# Side-chain requirements for a nanobody against the phosphomevalonate dehydratase small subunit

The site on the phosphomevalonate dehydratase small subunit places helical isoleucines beside a glutamate and several arginines. A binder must cover the nonpolar surface while leaving the charged groups either hydrated or paired with polar partners.

Target sequence: MRIAGRPVSEGVARGQVLLSREPITFFGGVDPKTSEVVEPSHPLKGEKLAGKILVFPHSKGSTVGSYVLLRMAKRGVAPAGVVTVRPDEVVIIGCIISGIPSMTGIDEASLGKIRPGSLAEIRVGRSHAELVLYE

Starting nanobody sequence: QWQLVESGGGLVQAGGSLRLSCTASGFTSIPIYTGWYRQTAGNEREWVAFIISGGNTFYADSVKGRFTISRDNAKNTVYLQMNSLKPEDTAVYYCATLYRSGGDIRTYWGQGTPVTVSS

The predicted pose of the binder on its target:
Amino acid sequence: MRIAGRPVSEGVARGQVLLSREPITFFGGVDPKTSEVVEPSHPLKGEKLAGKILVFPHSKGSTVGSYVLLRMAKRGVAPAGVVTVRPDEVVIIGCIISGIPSMTGIDEASLGKIRPGSLAEIRVGRSHAELVLYE
Amino acid sequence: QWQLVESGGGLVQAGGSLRLSCTASGFTSIPIYTGWYRQTAGNEREWVAFIISGGNTFYADSVKGRFTISRDNAKNTVYLQMNSLKPEDTAVYYCATLYRSGGDIRTYWGQGTPVTVSS
Repeated sequence: MRIAGRPVSEGVARGQVLLSREPITFFGGVDPKTSEVVEPSHPLKGEKLAGKILVFPHSKGSTVGSYVLLRMAKRGVAPAGVVTVRPDEVVIIGCIISGIPSMTGIDEASLGKIRPGSLAEIRVGRSHAELVLYE
Repeated sequence: QWQLVESGGGLVQAGGSLRLSCTASGFTSIPIYTGWYRQTAGNEREWVAFIISGGNTFYADSVKGRFTISRDNAKNTVYLQMNSLKPEDTAVYYCATLYRSGGDIRTYWGQGTPVTVSS
């Protein structure tokens, strides 16, 4: 299955999909040292973002969340790629400054069609972005 | 030596239009992105629109379809065309440019241009 989106940060990456239907709070909700989701009520609590193709609707919380992404990238524990439904400042800035391949603007209905844990490849060029799902 | 100069703010009636400009000088290369932000009294500065180095544009939901960001590389100027203005658009508008220099990431801000939309 292939899901089209809008380019945010160029690159190609592979990894298992980590899917959330709930927004993610990076500042205070993700540990930048380990990449673990620590927000108490979040469906992904306890999961690590490192190496995953992270798919979710949009971020929430403080704009300093962009620097949480950067800290994870500097420690080698960032997501391998980031895919969102709606553009937001945290993800746009955070992925660009961290060099994390990223795309946005996917159809929200696509979240229901993605099997959690499936292998995926994110492909982001200057004018095209797609998420390729294997299985 | 670095300058970001905003212009084009003012007083306008609801339903009207304004065009904001952000002119950059002293840059040696194209920035990672240029964005418009706005701030109302007592609130945090909020994102309005981005244009990134590859030319892609992004908008906050509150302005999508009404505002257009564009870039003129010959003039080192980024524009925000604001149409169908509402009283809720009243704010100080800031231009921000993100630049990578010497391995560092630096954000440069303009001084802000006030926009007032009267009902």

All structures and mutational effects described here are computed predictions, not measurements. Numbering is sequential along each chain and follows no antibody scheme.

In the starting model, binder residues I32 and Y33 (CDR1), F50 and F58 (CDR2) and I105 (CDR3) cover the isoleucines. Framework Y37 hydrogen-bonds to target E89, and framework D61 forms a salt bridge with target R86. Each candidate is made from and compared with the reference, the best design so far, which is initially the starting nanobody. All mutations are in the binder.

## F50→L + F58→D

F50 rests on target E89, I92 and I93, and F58 on target R6, V8, P87, I92 and T104. The complex bearing F50→L + F58→D is predicted to be far looser than the reference complex. No reliable binding geometry emerges. Shrinking one side chain and introducing a carboxylate against largely nonpolar surface could both contribute.

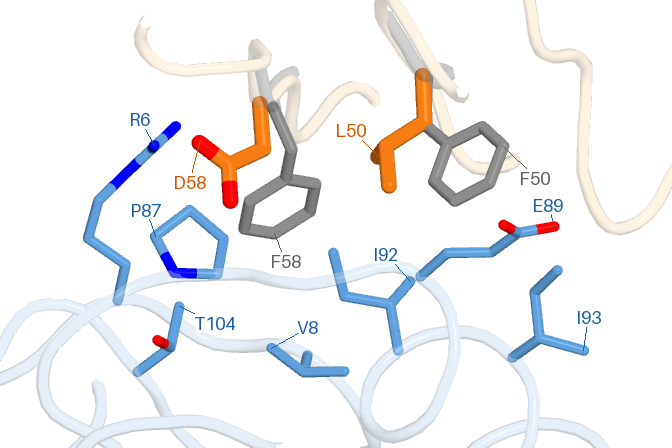
F50→L + F58→D overlaid on the reference pose, with old side chains gray, new ones orange and target residues, including V8, I92 and I93, blue. Each close-up shows one of several predicted models, with close polar atoms joined by dashes; a bond that most other predictions lack is treated as absent in the text.

## Y33→R + F50→W

Y33 shares target I93 with F50, which also meets target E89 and I92. Introduced into this binder, Y33→R + F50→W is a large predicted setback for binding. The candidate cannot be placed with confidence. A charge beside isoleucine, an oversized ring, or both may be responsible.

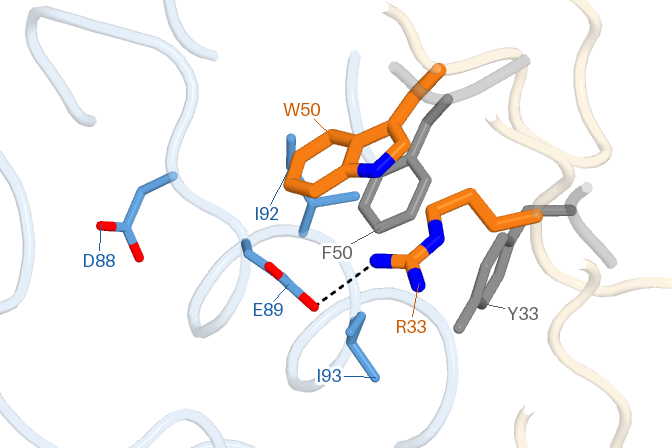
Y33→R + F50→W beside target D88, E89, I92 and I93.

## Y33→L + F58→W

Y33 contacts target I93, while F58 occupies the patch around target V8 and I92. Y33→L + F58→W is expected to raise affinity, and this candidate becomes the reference. W58 keeps the phenylalanine's partners and adds target P7, whereas L33 only grazes target I93. Binder D104 gains a salt bridge with target K74, and binder I32 eases off target I96. Either mutation could supply the benefit.

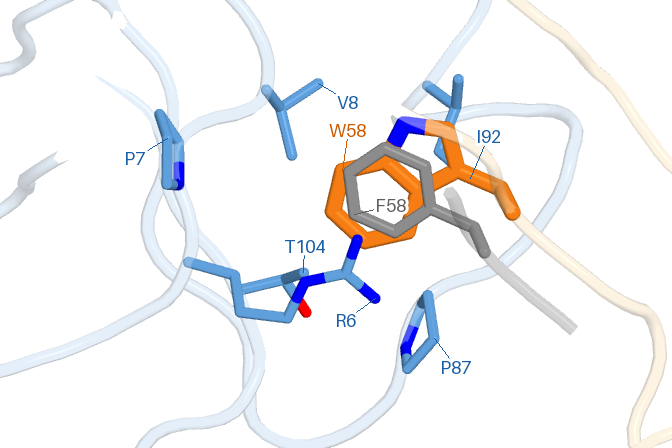
F58→W among target R6, P7, V8, P87, I92 and T104.

## I32→E + I105→F

I32 now brushes target I96, and I105 lies against target I97. Introducing I32→E + I105→F sharply lowers predicted affinity. F105 still reaches target I97, but E32 finds no stable partner. Binder R100 loses a hydrogen bond to the target I97 backbone, and binder D104 loses its salt bridge. Charge near the nonpolar helix or a disturbed CDR3 may explain the decline.

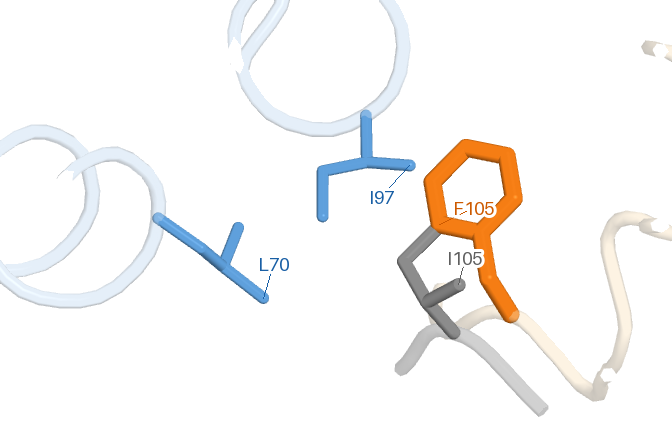
I105→F beside target L70 and I97.

## F50→Y + I105→Y

F50 covers target E89, I92 and I93, and I105 covers target I97. With F50→Y + I105→Y, the modelled complex is much looser than with the reference. Y50 hydrogen-bonds to target E89 but leaves I92, and Y105 hydrogen-bonds to the target I97 backbone. Binder R100 loses its bond to that backbone, and binder W47 separates from target D88 and E89. The new bonds apparently fail to repay the lost interactions.

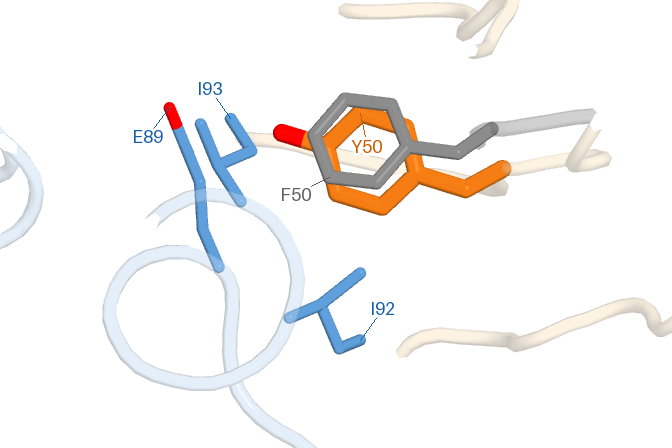
F50→Y beside target E89, I92 and I93.

## I32→Y + I105→L

I32 makes marginal contact with target I96, next to the contact between binder I105 and target I97. In this binder, I32→Y + I105→L is computed to be a major setback for binding. No dependable pose results, so added bulk at position 32 cannot be distinguished from altered branching at 105 as the cause.

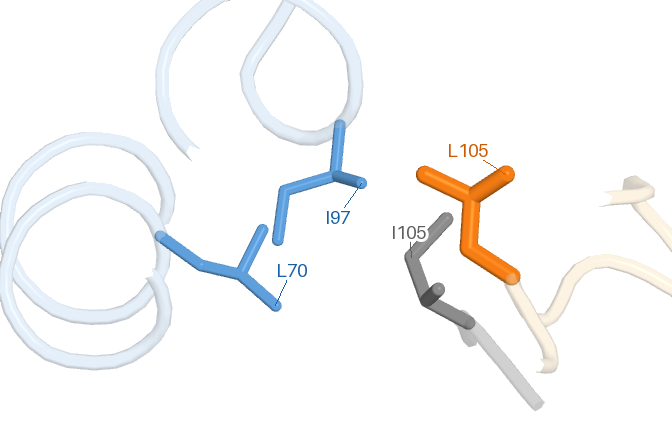
I105→L near target L70 and I97.

## L33→Y + I105→L

L33 skims target I93, and I105 rests on target I97. L33→Y + I105→L is expected to lower affinity greatly. The binder's placement is again uncertain. The recurrence of I105→L suggests that leucine fits poorly there, although the restored tyrosine may also contribute.

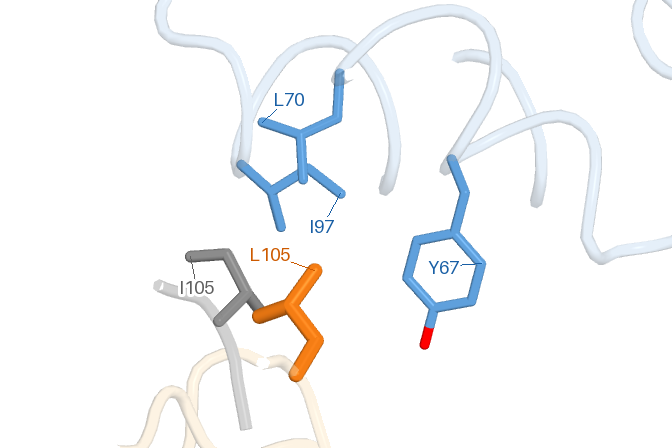
I105→L with target Y67, L70 and I97.

## I32→L + W58→N

I32 lightly touches target I96, whereas W58 spans target R6, P7, V8, P87, I92 and T104. Introducing I32→L + W58→N substantially lowers computed affinity. The prediction settles on no convincing arrangement. A small polar amide plausibly covers this patch poorly, but its effect is not isolated.

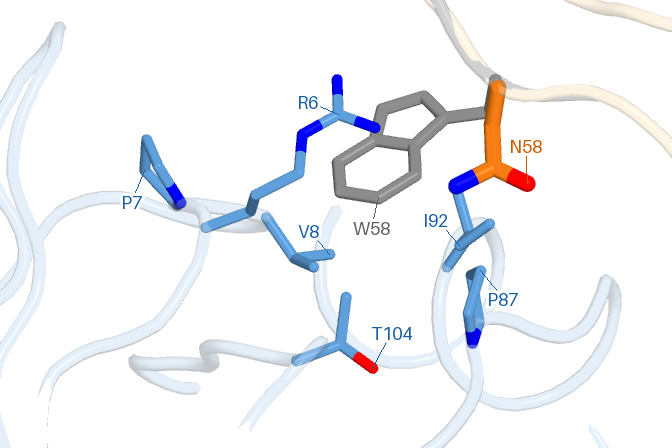
W58→N superimposed on the reference pose near target V8, P87 and I92.

## G54→Y + W58→D

G54 has no persistent target partner, and W58 covers the patch around target V8, P87 and I92. The complex bearing G54→Y + W58→D is predicted to be far looser than the reference complex. Its contacts cannot be assigned reliably. Dehydrating an aspartate is probably costly here, and replacing glycine may also strain CDR2.

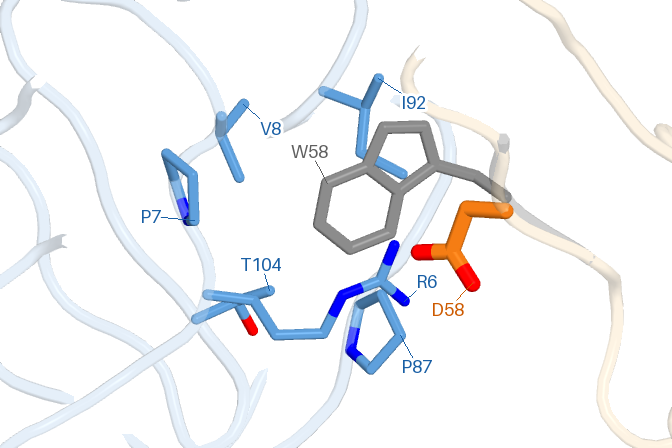
W58→D superimposed on the reference pose near target R6, V8, P87 and I92.

## L33→I + I105→Y

L33 just reaches target I93, and I105 sits against target I97. Introduced together, L33→I + I105→Y is roughly neutral for predicted binding, and the reference is unchanged. I33 engages target I93 more fully, and binder W47 gains target I92. Y105 contacts target L70 and I97 and hydrogen-bonds to the latter's backbone. These gains may offset the lost polar bonds of binder R100 and D104. Tolerance of Y105 here points to F50→Y as the likelier liability in F50→Y + I105→Y.

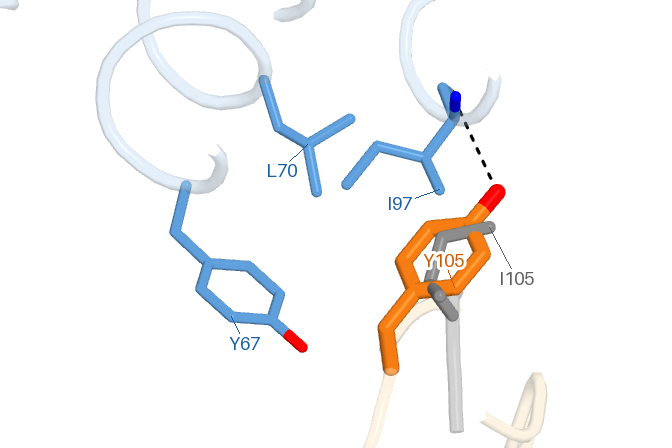
I105→Y beside target Y67, L70 and I97.

## W58→L

The W58 ring contacts target R6, P7, V8, P87, I92 and T104. W58→L alone is expected to raise affinity and is carried into the reference. L58 retains only target I92, but binder W47 gains target P87 and I92, and binder N56 hydrogen-bonds to the target R126 backbone. Binder T57 loses its backbone bond to target R6, and binder D61 and D104 lose their salt bridges. The smaller side chain may let its neighbors seat better, so a residue's own contacts can misrepresent its value.

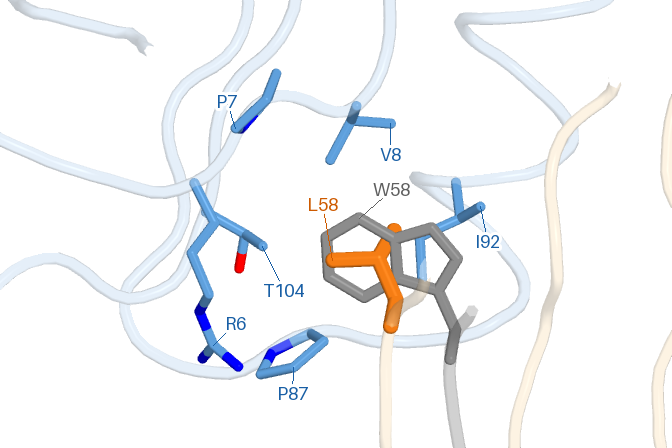
W58→L among target R6, P7, V8, P87, I92 and T104.

## L58→V

L58 leans on target I92. Introducing L58→V markedly lowers predicted affinity. V58 touches both target P87 and I92, so the contacts do not explain the result. Valine's shorter reach or its branching next to the backbone may impair the fit.

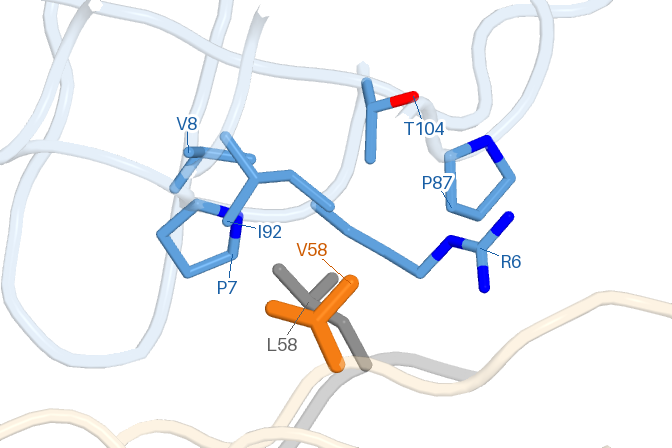
L58→V at the patch containing target V8, P87 and I92.

## L33→V + F50→W

L33 now grazes target I92, I93 and I96, while F50 lies on target E89, I92 and I93. With L33→V + F50→W, the complex is expected to be much looser than with the reference. No trustworthy pose is obtained. Both W50 candidates behave this way, which suggests limited room for an indole, although neither tests it alone.

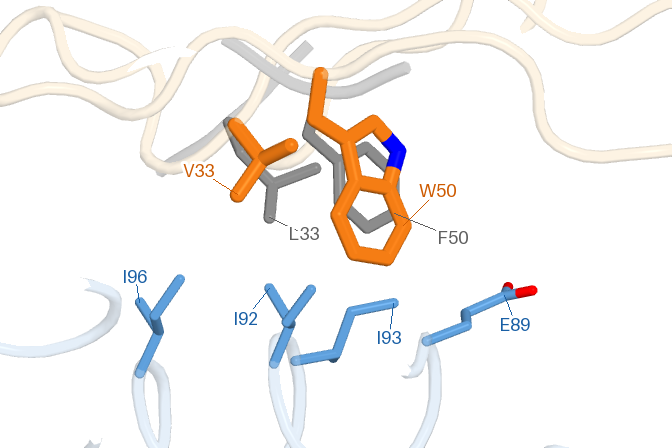
L33→V + F50→W facing target E89, I92, I93 and I96.

## I52→L + S53→G

I52 contacts target I96, and S53 has no consistent partner. In this binder, I52→L + S53→G is a predicted improvement for binding, and both mutations enter the reference. L52 reaches target V8 as well as I96, and the binder T57 backbone regains its hydrogen bond to target R6. G53 makes no lasting contact, but its flexibility, leucine's shape, or both may help CDR2 settle.

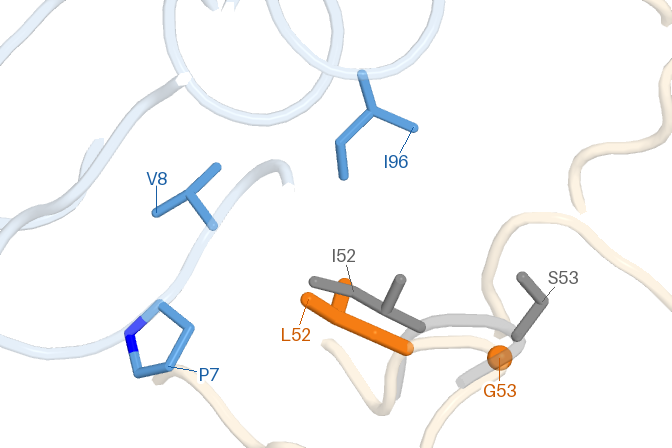
I52→L + S53→G near target P7, V8 and I96.

## N56→T + Y99→R

N56 hydrogen-bonds to the target R126 backbone, while Y99 has no regular contact with the target. N56→T + Y99→R is expected to raise affinity, giving a new reference. T56 lies against target R6 and P7, and the binder G53 backbone now bonds to target R126. Binder L58 gains target P87 and binder L98 gains target I96, while binder F50, L52 and R100 release target E89, I96 and I97, respectively. Repacking around T56 is a plausible cause, although R99, which has no stable partner, could act indirectly.

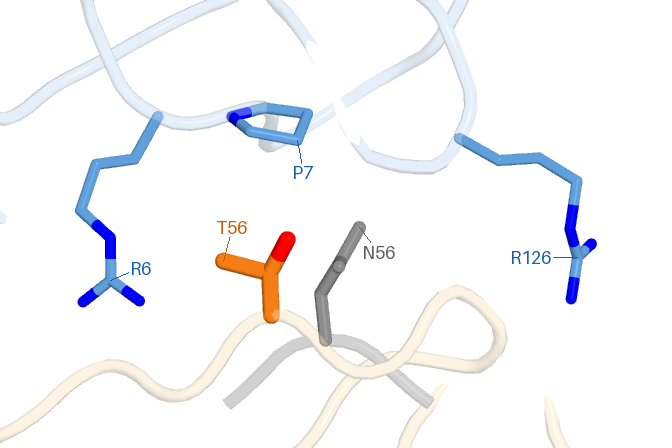
N56→T beside target R6, P7 and R126.

## G54→E + T56→W

G54 brushes target R126 and S127, and T56 rests on target R6 and P7. Introducing G54→E + T56→W greatly lowers modelled affinity. E54 forms a salt bridge with target R126, W56 adds target S127, and binder L98 gains target I93. However, binder G53 loses its backbone bond, and binder I32 and W47 lose target I96 and D88, respectively. The larger side chains may displace the binder.

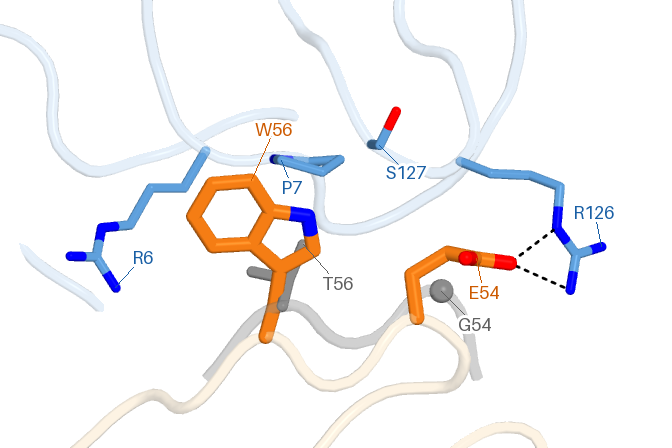
G54→E + T56→W with target R6, P7, R126 and S127.

## G53→Q + T56→D

G53 bonds through its backbone to target R126, and T56 contacts target R6 and P7. The complex bearing G53→Q + T56→D is computed to be far looser than the reference complex. Q53 lies against target R126 without the hydrogen bond, while D56 forms a salt bridge with target R6 and keeps P7. A surface ion pair competes with water and may not compensate for losing glycine's backbone geometry.

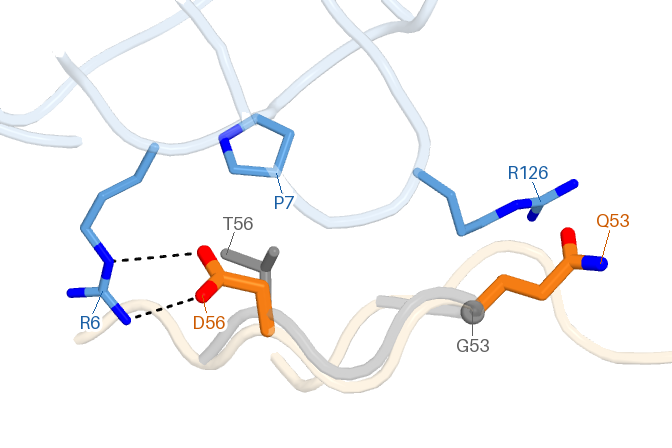
G53→Q + T56→D beside target R6, P7 and R126.

## T56→P + L98→H

T56 meets target R6 and P7, and L98 covers target I96. Introduced into this binder, T56→P + L98→H is a severe predicted setback for binding. P56 only skims target P7 and R126, and H98 scarcely reaches target I93. Binder F50 and L52 recover earlier contacts, but binder G53 loses its hydrogen bond and L58 leaves target P87. Proline may distort CDR2, and histidine may be too polar for the helix surface.

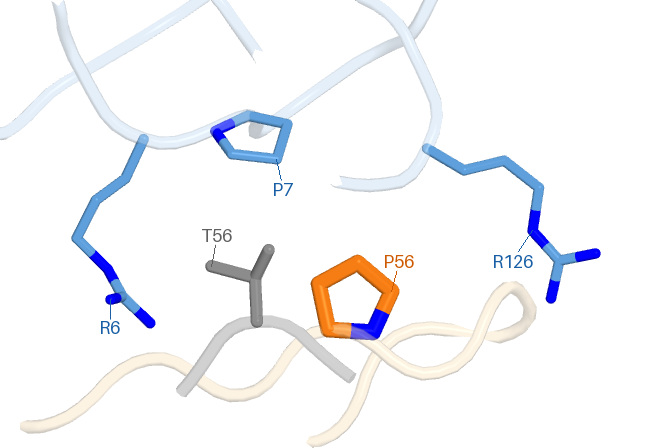
T56→P near target R6, P7 and R126.

## The resulting design and its interface

The best design carries Y33→L + I52→L + S53→G + N56→T + F58→L + Y99→R. Its interface is confidently modelled, and its predicted binding is far better than that of the starting nanobody.

Final sequence: QWQLVESGGGLVQAGGSLRLSCTASGFTSIPILTGWYRQTAGNEREWVAFILGGGTTLYADSVKGRFTISRDNAKNTVYLQMNSLKPEDTAVYYCATLRRSGGDIRTYWGQGTPVTVSS

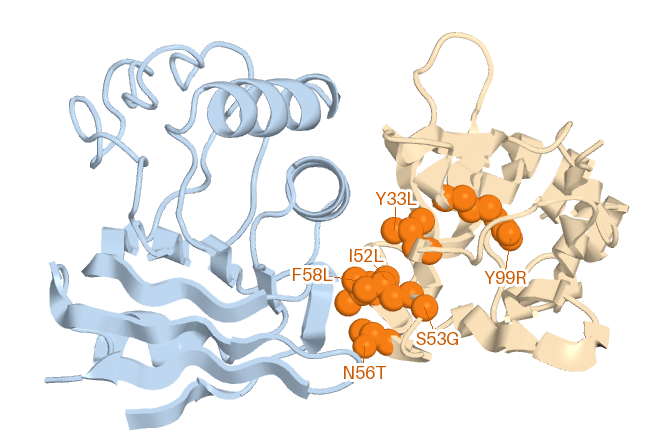
The whole final complex, with the target pale blue, the binder pale orange and side chains that differ from the start as orange spheres.

The predictions favor nonpolar cover for the target's isoleucines: binder F50 on I92 and I93, binder I32 and L98 on I96, and binder I105 on I97. Binder W47 and L58 share target P87 and I92. Position 58 has the only single-mutation evidence, with leucine preferred to tryptophan and strongly preferred to valine.

Around this core, they favor pairing binder Y37 with target E89 and binder D61 with target R86. They also favor a compact CDR2, in which L52 meets target V8, T56 meets target R6 and P7, and the G53 and T57 backbones bond to target R126 and R6, respectively.

On the evidence of paired mutations, the predictions disfavor replacing binder F50, placing polar side chains at 58, charges at 32 or 33 or leucine at 105, and crowding positions 53, 54 and 56. Above all, they favor preserving the fit of the whole interface over adding a hydrogen bond or salt bridge that disrupts it.